Editing an antibody Fv against the carrier domain of malformin synthetase mlfA

The starting design is an antibody Fv, made of the variable domains of a heavy chain (HC) and a light chain (LC), set against the carrier domain of malformin synthetase mlfA from Aspergillus homomorphus. Every structure and outcome here is a prediction, with no binding experiment behind it.

Target sequence: MPSTAAERKMQELVATVLGRGVSEIGMDDSFFYLGGDSVQAMRLVAEGRHQGLALSLRAIFDAPRLGDLAYRTTNLV

Starting design: VH: QVELVQSGAEVKKPGESLKISCKGSGYGFNNYFVGWVRQAPGKGLEWMGIILLIESLTRYSPSFQGQVTISADKSISTAYLQWSSLKASDTAMYYCATGRRPSSRYDYWGQGTLVTVSS VL: DIALTQPASVSGSPGQSITISCTGTSSDVGVWNFVSWYQQHPGKAPKLMIYDVSKRPSGVSNRFSGSKSGNTASLTISGLQAEDEADYYCSSPGRDPTYAVFGGGTKLTVL

Backbone model:
């Protein structure tokens, strides 16, 4: 269950990119284990950056949990 | 749509270095993961690791970490598998395989590269 | 990561159905719905037959089907034909979602 604004934003972005319902996306899920592919990961990066998240392919590849990804990509400026 | 062509068979001696290649074709290939899979003579398939070509992001099976190097040259759409010092136990068929997911779905496979290491 | 368990061999007659099992753990097959099956004829590269437990790539006969229950995935081949004689390997992501683990392989003989 997302508990922060960043986690909710990540949940919504991932749901949109994967074509899933928002409720299907948990913070303990992995983008790739949800069935995400490399092209979808690039789309997630582009849209996340447009919405102010410091998202990268390396971050998605290195963060097995979406909650960890949301935490790492929060822009703390 | 994607075709993988691997470098030719190799006959080597223990202690020699070796770098084999896997060249991909097809639109957007640099956005694919390339996996390396070993098959010792008469044995099953063993997953060695992956690379995402566009970013050179790698992961290794624990059994192969530190034993081989996986690399790529995205300007020629080519992945590599490399040994600094071959052992007789490295004798095997080596396949490259590719897909848009890291490891769960390999849609396209190269023809294999037979590596024979003997004194 | 521990190799997935498959029977070493299975056999069937032309026209019959057979099932090949692939047993993992709650950390791989049990938790993920990304089991794949590969067919390998002698001297050839593996070919993807099933992905995501039960989906077939374009061009794979509907005689091949997949399922999963608990920690065990299954490949079922109906209407066996001589050309189905091959080695079959399952795979699943391991505990690390970027890793793959293969089964030990099953030799299918069509009698």
């Amino acid at each position: 269950m997302p508990s922060t604004a960043a986690e909710r934003k990540m949940q919504e972005l991932v749901a949109t990119v994967l074509g899933r319902g928002v409720s299907e996306i948990g913070m303990d899920d992995s983008f790739f284990y949800l069935g995400g592919d490399s092209v979808q990961a690039m789309r997630l990066v582009a849209e996340g950056r447009h919405q102010g998240l410091a998202l990268s392919l390396r971050a998605i590849f290195d963060a097995p949990r979406l909650g960890d990804l949301a935490y790492r990509t929060t822009n703390l400026v | 749509q994607v075709e993988l062509v691997q470098s030719g068979a190799e006959v080597k001696k223990p202690g020699e270095s070796l770098k084999i290649s896997c060249k991909g074709s097809g639109y957007g290939f640099n956005n694919y993961f390339v996996g390396w899979v070993r098959q010792a003579p008469g044995k099953g398939l063993e997953w060695m690791g992956i690379i995402l070509l566009i970013e050179s992001l790698t992961r290794y099976s624990p059994s192969f970490q530190g034993q081989v190097t996986i690399s790529a040259d995205k300007s020629i759409s080519t992945a590599y598998l490399q040994w600094s010092s071959l052992k007789a136990s490295d004798t095997a068929m080596y396949y490259c395989a590719t897909g848009r997911r890291p490891s769960s779905r390999y849609d396209y496979w190269g023809q294999g590269t037979l590596v024979t290491v003997s004194s | 990561d521990i190799a997935l368990t498959q029977p070493a061999s299975v056999s069937g007659s032309p026209g019959q159905s057979i099932t090949i099992s692939c047993t993992g753990t709650s950390s791989d097959v049990g938790v993920w719905n990304f089991v794949s099956w590969y067919q390998q004829h002698p001297g050839k590269a593996p070919k993807l037959m099933i992905y995501d437990v039960s989906k077939r790539p374009s061009g794979v006969s509907n005689r091949f089907s997949g399922s999963k229950s608990g920690n065990t995935a299954s490949l079922t081949i109906s209407g066996l034909q001589a050309e189905d004689e091959a080695d079959y390997y399952c795979s699943s992501p391991g505990r690390d979602p970027t890793y793959a683990v293969f089964g030990g392989g099953t030799k299918l003989t069509v009698l």

Residues are numbered sequentially along each chain, not by an antibody scheme. Binder residues carry HC or LC; all others belong to the target.

The heavy chain makes most of the initial interface. HC F33, HC I50, HC L57 and HC R59 gather around target F61, joined by LC T98. Nearby, HC R59 forms a salt bridge with target D62, and HC E55 rests against target L57. HC N31 and HC R100 hydrogen-bond through their backbones to target S38, while HC P102 meets target F32. LC W32 and LC F34 lie against target Y33. This Fv is the first working design, the standard against which mutants are compared until one outranks it.

Mutant 1. HC T58→V replaces a hydroxyl with a methyl group in a CDR-H2 residue that only grazes target F61. Predicted affinity is essentially unchanged, and the threonine stays. Valine is just as peripheral, which suggests that the hydroxyl contributes little to the interface.

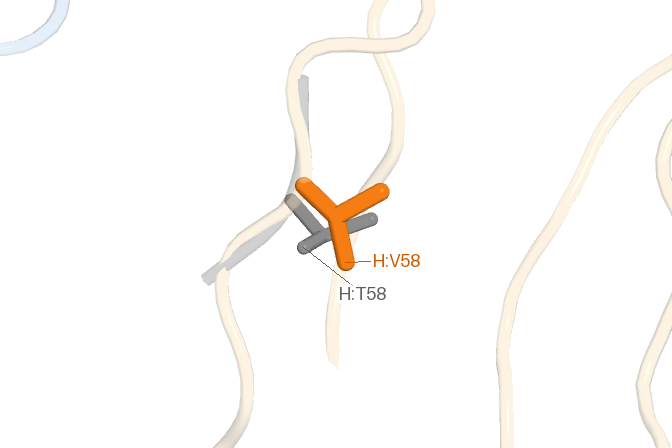
HC T58→V, with the old side chain in gray and the new in orange; target residues, blue in close-ups, are too distant to appear here. These views use one predicted model apiece and draw its polar contacts as dashes; the discussion ignores those that don't recur across predictions.

Mutant 2. LC D96→E lengthens an acidic CDR-L3 side chain that has no consistent contact with the target. Predicted affinity increases, and this mutant becomes the working design. The glutamate makes no lasting contact in this mutant either, so the contacts do not explain the gain.

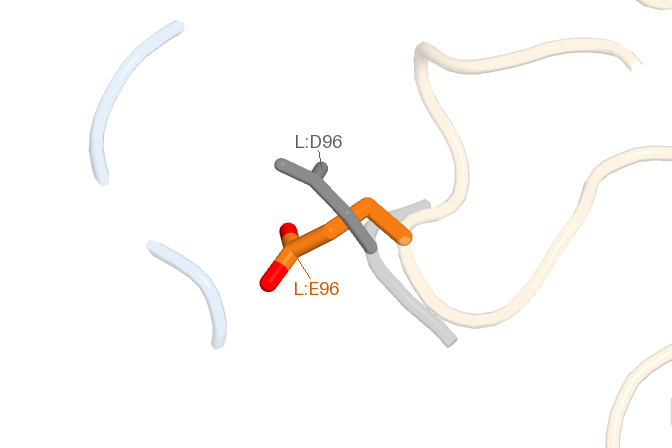
LC D96→E, with no target residue near enough to be drawn.

Mutant 3. HC L57→Y puts an aromatic ring in place of the CDR-H2 leucine that nestles against target L57, R58 and F61. The mutant is inferior by the score and is dropped. Its placement on the target is uncertain, so no new contacts can be assigned. A long, flat tyrosine may fit this helical surface less well than leucine does.

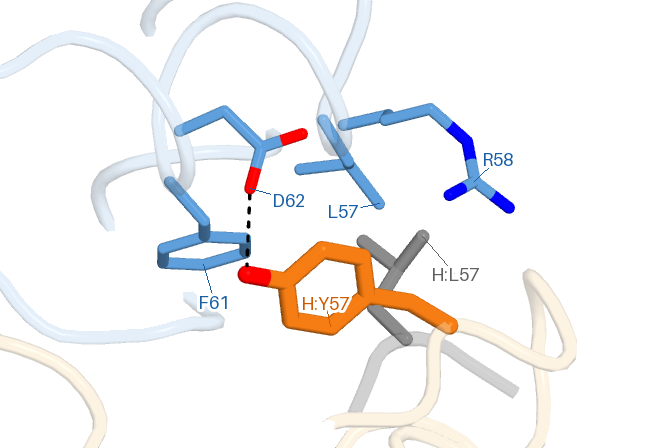
HC L57→Y beside target L57, R58, F61 and D62.

Mutant 4. In CDR-H3, HC P102→S exchanges the proline resting on target F32 for a small polar residue. Predicted affinity decreases, so the proline is retained. The Fv adopts a different pose, with the serine against target D28. Proline offers both a nonpolar ring and a restrained backbone, and losing either could account for the shift.

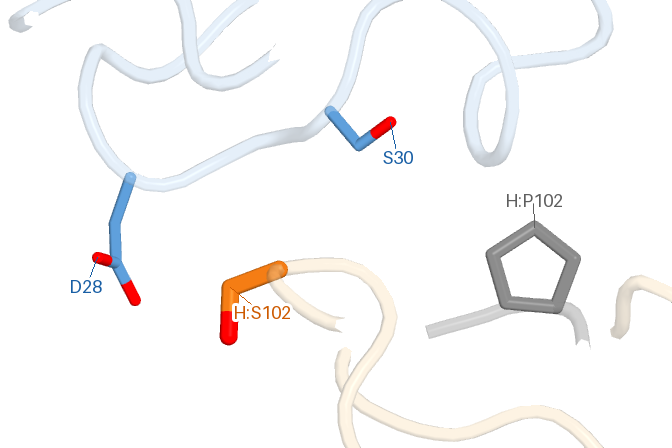
HC P102→S near target D28 and S30, with the old binder laid onto the new pose.

Mutant 5. HC L52→I and HC L57→E change CDR-H2 together. The first leucine merely brushes target S38, whereas the second lies against target L57, R58 and F61. Predicted affinity decreases sharply, and neither edit is kept. No reliable pose emerges. Putting a carboxylate into a largely nonpolar contact is a plausible cost, even with target R58 nearby, but the effects of the two edits cannot be separated.

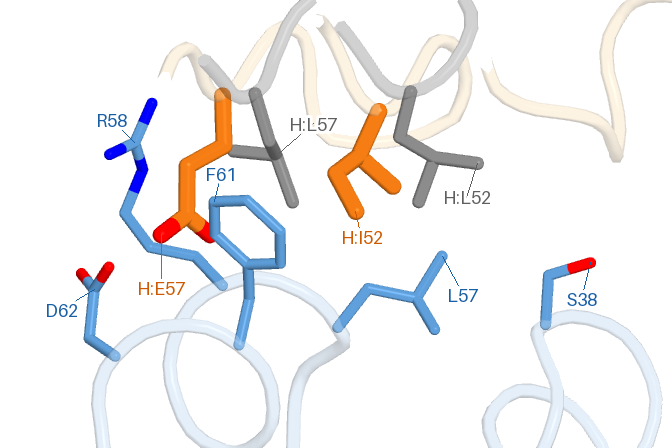
HC L52→I and HC L57→E laid onto the earlier design's pose, with target S38, L57, R58, F61 and D62.

Mutant 6. LC F34→L trims a CDR-L1 ring that touches target Y33 and G35. The result is superior by the score and becomes the working design. Leucine keeps only the contact with target Y33, but its surroundings change: LC P93 now meets that tyrosine, the LC G94 backbone hydrogen-bonds to it, and HC R101 reaches target G35. The previous working design's salt bridge from HC R100 to target D37 is lost, as is its contact between LC P97 and target F32. The smaller side chain may let CDR-L3 settle closer around the tyrosine.

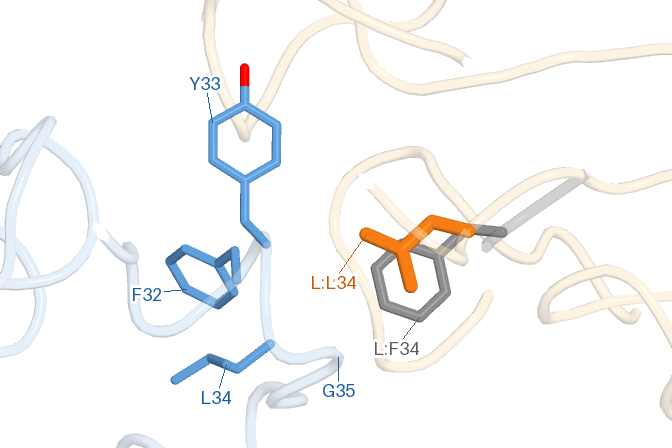
LC F34→L with target F32, Y33, L34 and G35.

Mutant 7. HC P102→V places a branched nonpolar residue where proline contacts target F32. Predicted affinity decreases, and the working design stands. Valine still touches target F32, yet HC I50 parts from target F61 and the LC R95 backbone loses a hydrogen bond to target Y33. Since both serine and valine fall short, proline probably matters for the shape it gives the loop.

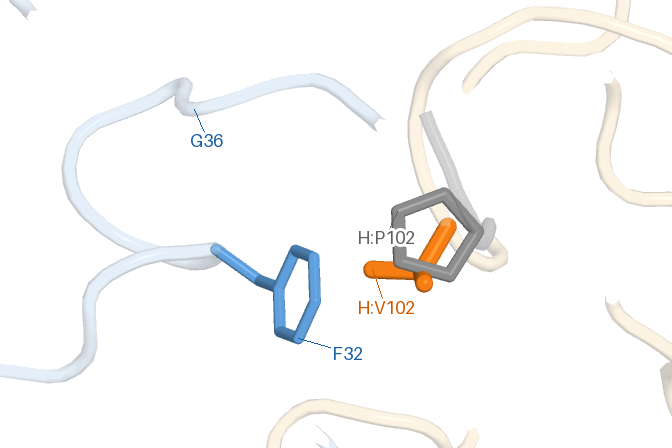
HC P102→V next to target F32 and G36.

Mutant 8. HC L57→I moves the branch point of the side chain lying on target L57, R58 and F61, while LC L34→F restores the ring where leucine touches target Y33. The pair is far inferior by the score and is discarded. The complex cannot be modelled with confidence. The light-chain edit reverses an earlier gain and probably explains some of the drop; isoleucine may add a shape mismatch, though it is not tested alone.

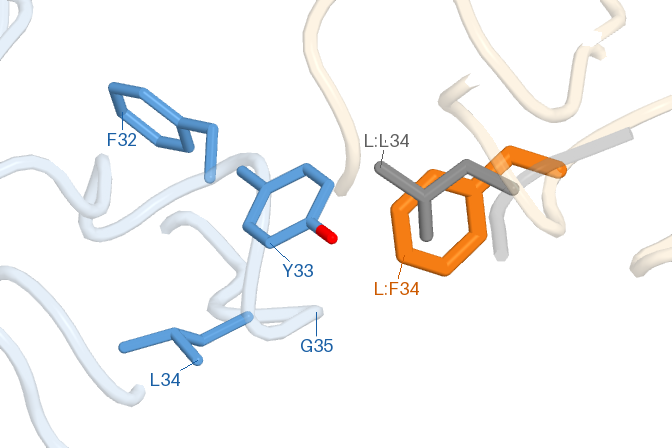
LC L34→F with target F32, Y33, L34 and G35.

Mutant 9. HC F33→L removes the CDR-H1 ring that, in the working design, spans target F32, S38 and F61. A large decrease in predicted affinity follows, and phenylalanine stays. Leucine reaches only target F61, and a new contact between LC P97 and target P64 evidently does not compensate. The broad aromatic ring seems to bridge the target's phenylalanines in a way that leucine cannot.

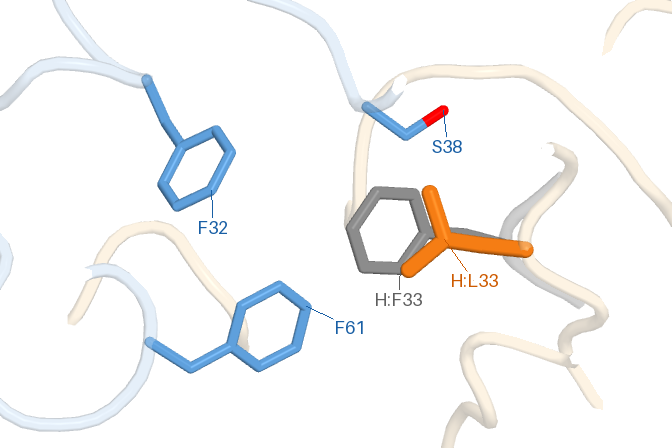
HC F33→L among target F32, S38 and F61.

Mutant 10. HC N31→S shortens a CDR-H1 residue that leans on target M42 and hydrogen-bonds through its backbone to target S38. The mutant is about level by the score and is not adopted. Serine gives up the methionine contact but preserves the hydrogen bond. Backbone bonds can survive a change of side chain, which likely explains the tolerance.

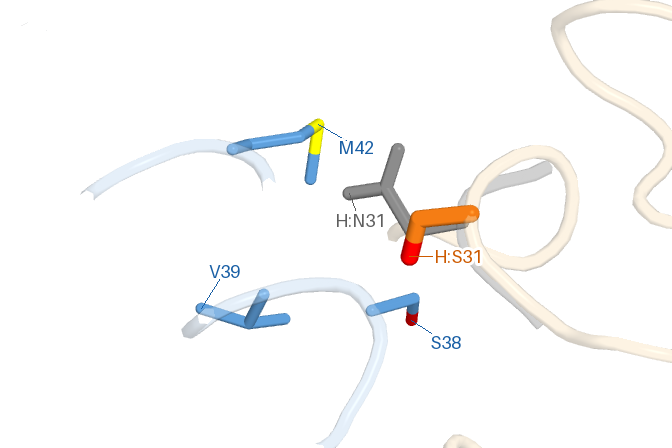
HC N31→S near target S38, V39 and M42.

Mutant 11. LC L34→E introduces a negative charge where leucine sits against target Y33. Predicted affinity decreases, so leucine remains. Glutamate only skims target F32, Y33 and G35, and the tyrosine loses its contact with LC P93 and its hydrogen bonds to the backbones of LC G94 and LC R95. Taken with the phenylalanine result, this points to a site suited to a medium-sized nonpolar side chain.

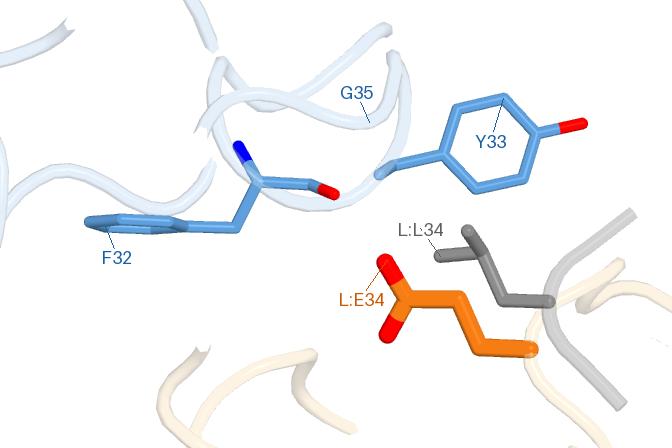
LC L34→E beside target F32, Y33 and G35.

Mutant 12. HC F33→G deletes the side chain contacting target F32, S38 and F61, and HC I50→H puts a polar ring at a CDR-H2 position that also touches target F61. By the score this mutant is greatly inferior, and both edits are left behind. There is no trustworthy pose to inspect. Loss of nonpolar cover around target F61 is a reasonable explanation, consistent with mutant 9, although each edit's share is unknown.

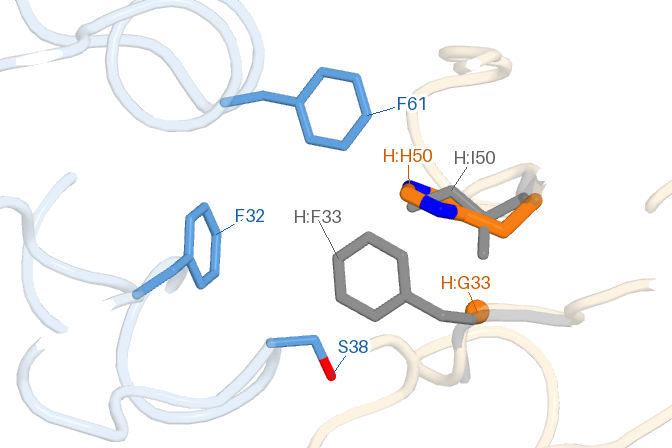
HC F33→G and HC I50→H laid onto the earlier design's pose, with target F32, S38 and F61.

Mutant 13. LC T98→N gives an amide to the CDR-L3 position that abuts target F61. Predicted affinity decreases, and threonine is kept. Asparagine trades that contact for a backbone hydrogen bond to target Y33. Meanwhile LC R95 loses its own backbone bond to the tyrosine, and LC P97 leaves target S30 and Y33. The new hydrogen bond apparently does not repay the disturbance along the loop.

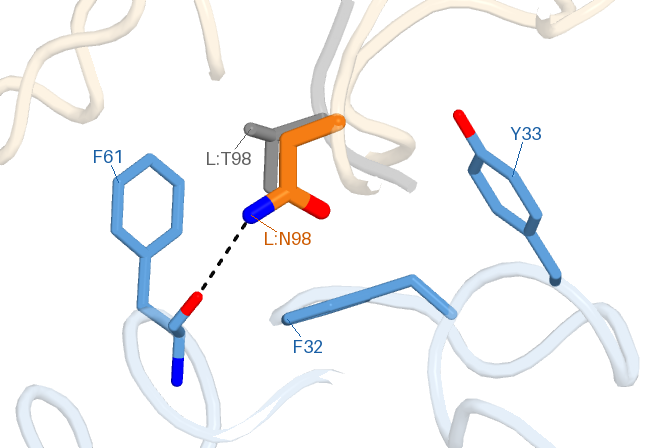
LC T98→N with target F32, Y33 and F61.

Mutant 14. HC T58→I alters the residue at the fringe of target F61, and LC G30→R adds a long basic side chain at a CDR-L1 position with no stable target contact. Predicted affinity increases, and both edits enter the working design. Isoleucine remains peripheral, while arginine hydrogen-bonds to the backbone of target D28 and lies against target Y33. LC V31 replaces LC W32 on that tyrosine, and LC P97 and LC T98 gain contact with target F32. These changes suggest a benefit from arginine's reach, but neither edit is tested alone.

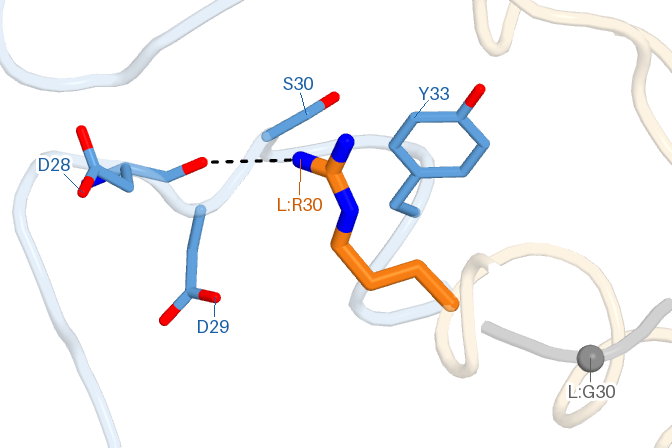
LC G30→R near target D28, D29, S30 and Y33, with the old binder laid onto the new pose.

Mutant 15. HC R100→L removes the charge from a CDR-H3 residue that lies along target D37 and V39 and hydrogen-bonds through its backbone to target S38. Predicted affinity holds about steady, and arginine stays. Leucine keeps the packing and the backbone-to-backbone bond, though a further bond to target S38 disappears. Here the arginine's aliphatic stem and backbone seem to matter more than its charge.

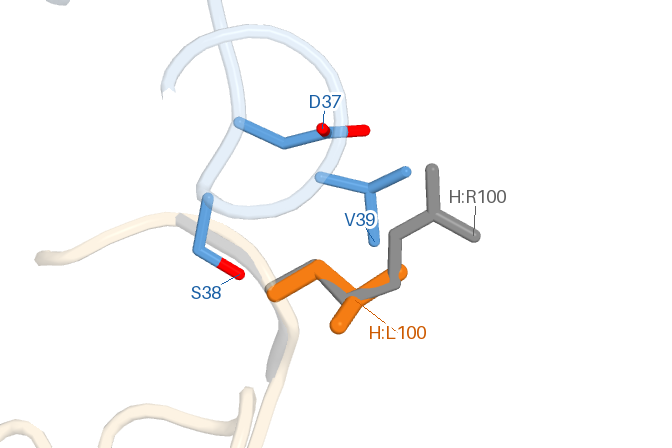
HC R100→L against target D37, S38 and V39.

Mutant 16. HC F33→I replaces the ring spanning target F32, S38 and F61, while LC P93→W enlarges a CDR-L3 residue touching target Y33. Predicted affinity decreases steeply, and neither edit is carried forward. Isoleucine makes only a glancing contact with target S38. Tryptophan reaches target F32 and Y33, but LC V31 leaves the tyrosine, and LC P97 and LC T98 lose target F32. Mutant 9 makes the missing heavy-chain ring a likely cause, and crowding by tryptophan may contribute.

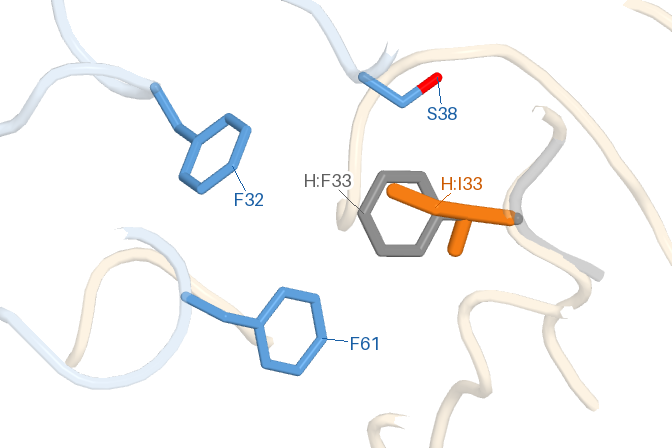
HC F33→I with target F32, S38 and F61.

Mutant 17. HC R101→Y and HC P102→V change neighbors in CDR-H3. The arginine contacts target G35 and D37 and hydrogen-bonds to the glycine's backbone; the proline rests on target F32. The combination is inferior by the score and is set aside. Tyrosine retains only target D37, valine keeps target F32, and HC I50 again separates from target F61. Because the valine edit is unfavorable by itself in mutant 7, the tyrosine's effect remains unclear.

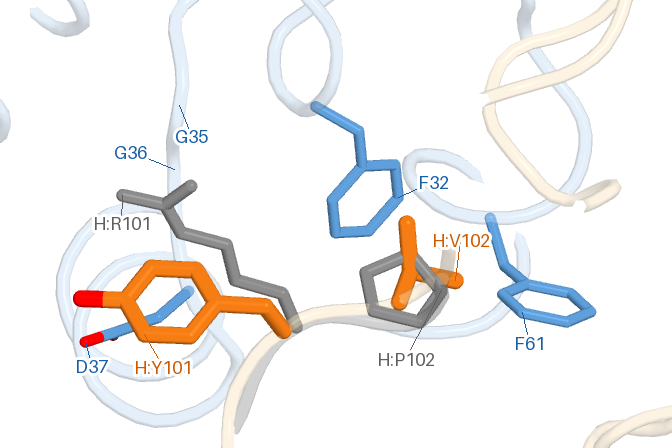
HC R101→Y and HC P102→V with target F32, G35, G36, D37 and F61.

Mutant 18. HC I58→W installs a bulky ring where isoleucine scarcely reaches target F61. There is no appreciable change in predicted affinity, so isoleucine remains. Tryptophan engages the target no more closely, suggesting that side chains here point largely away from the interface.

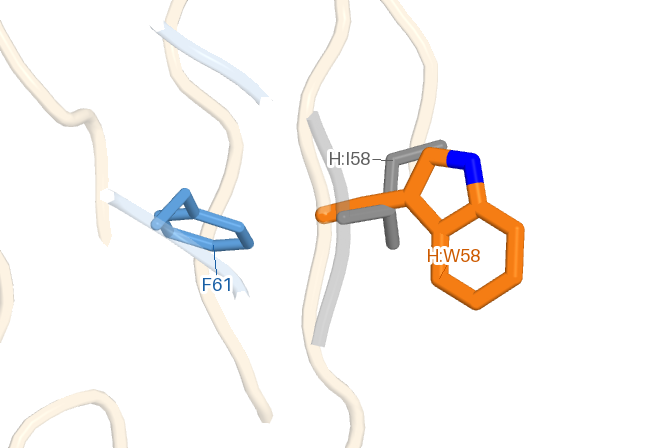
HC I58→W near target F61.

The best design overall is mutant 14, which carries HC T58→I, LC G30→R, LC F34→L and LC D96→E. It is far superior to the starting design by the score, and its interface is predicted with confidence.

Final design: VH: QVELVQSGAEVKKPGESLKISCKGSGYGFNNYFVGWVRQAPGKGLEWMGIILLIESLIRYSPSFQGQVTISADKSISTAYLQWSSLKASDTAMYYCATGRRPSSRYDYWGQGTLVTVSS VL: DIALTQPASVSGSPGQSITISCTGTSSDVRVWNLVSWYQQHPGKAPKLMIYDVSKRPSGVSNRFSGSKSGNTASLTISGLQAEDEADYYCSSPGREPTYAVFGGGTKLTVL

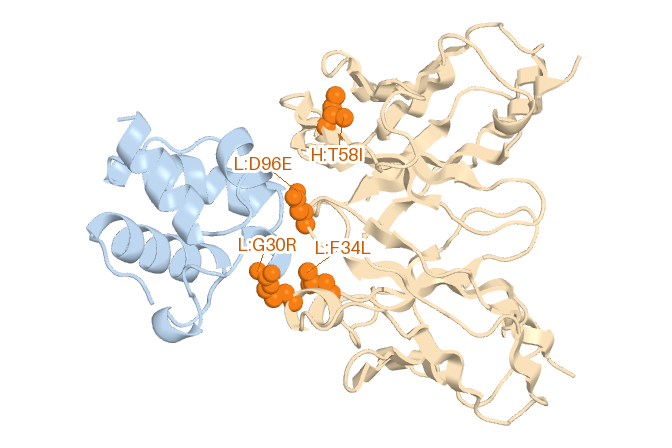
The whole final complex, with the target in pale blue, the binder in pale orange and the side chains that differ from the start as orange spheres.

For this target, the predictions favor close nonpolar packing around F61 and F32. That means an aromatic ring at HC 33, leucine at HC 57, proline at HC 102 and threonine at LC 98. HC I50 and the salt bridge from HC R59 to target D62 complete this patch, though neither is probed alone.

Around target Y33, the favored arrangement has a medium-sized nonpolar residue at LC 34 and a CDR-L3 backbone close enough to hydrogen-bond, as LC G94, LC R95 and LC E96 do in the final model. Arginines at LC 30 and HC 101 reach the loop backbone at target D28 and G35, respectively, although their individual worth is unresolved. At target S38 the hydrogen bonds come from the binder's backbone, leaving room for serine at HC 31 or leucine at HC 100. The peripheral HC 58 also accepts varied side chains.

The predictions argue against shrinking HC F33, replacing HC P102, putting a ring at HC 57, placing a ring or a negative charge at LC 34, or trading the packing of LC T98 for a polar contact.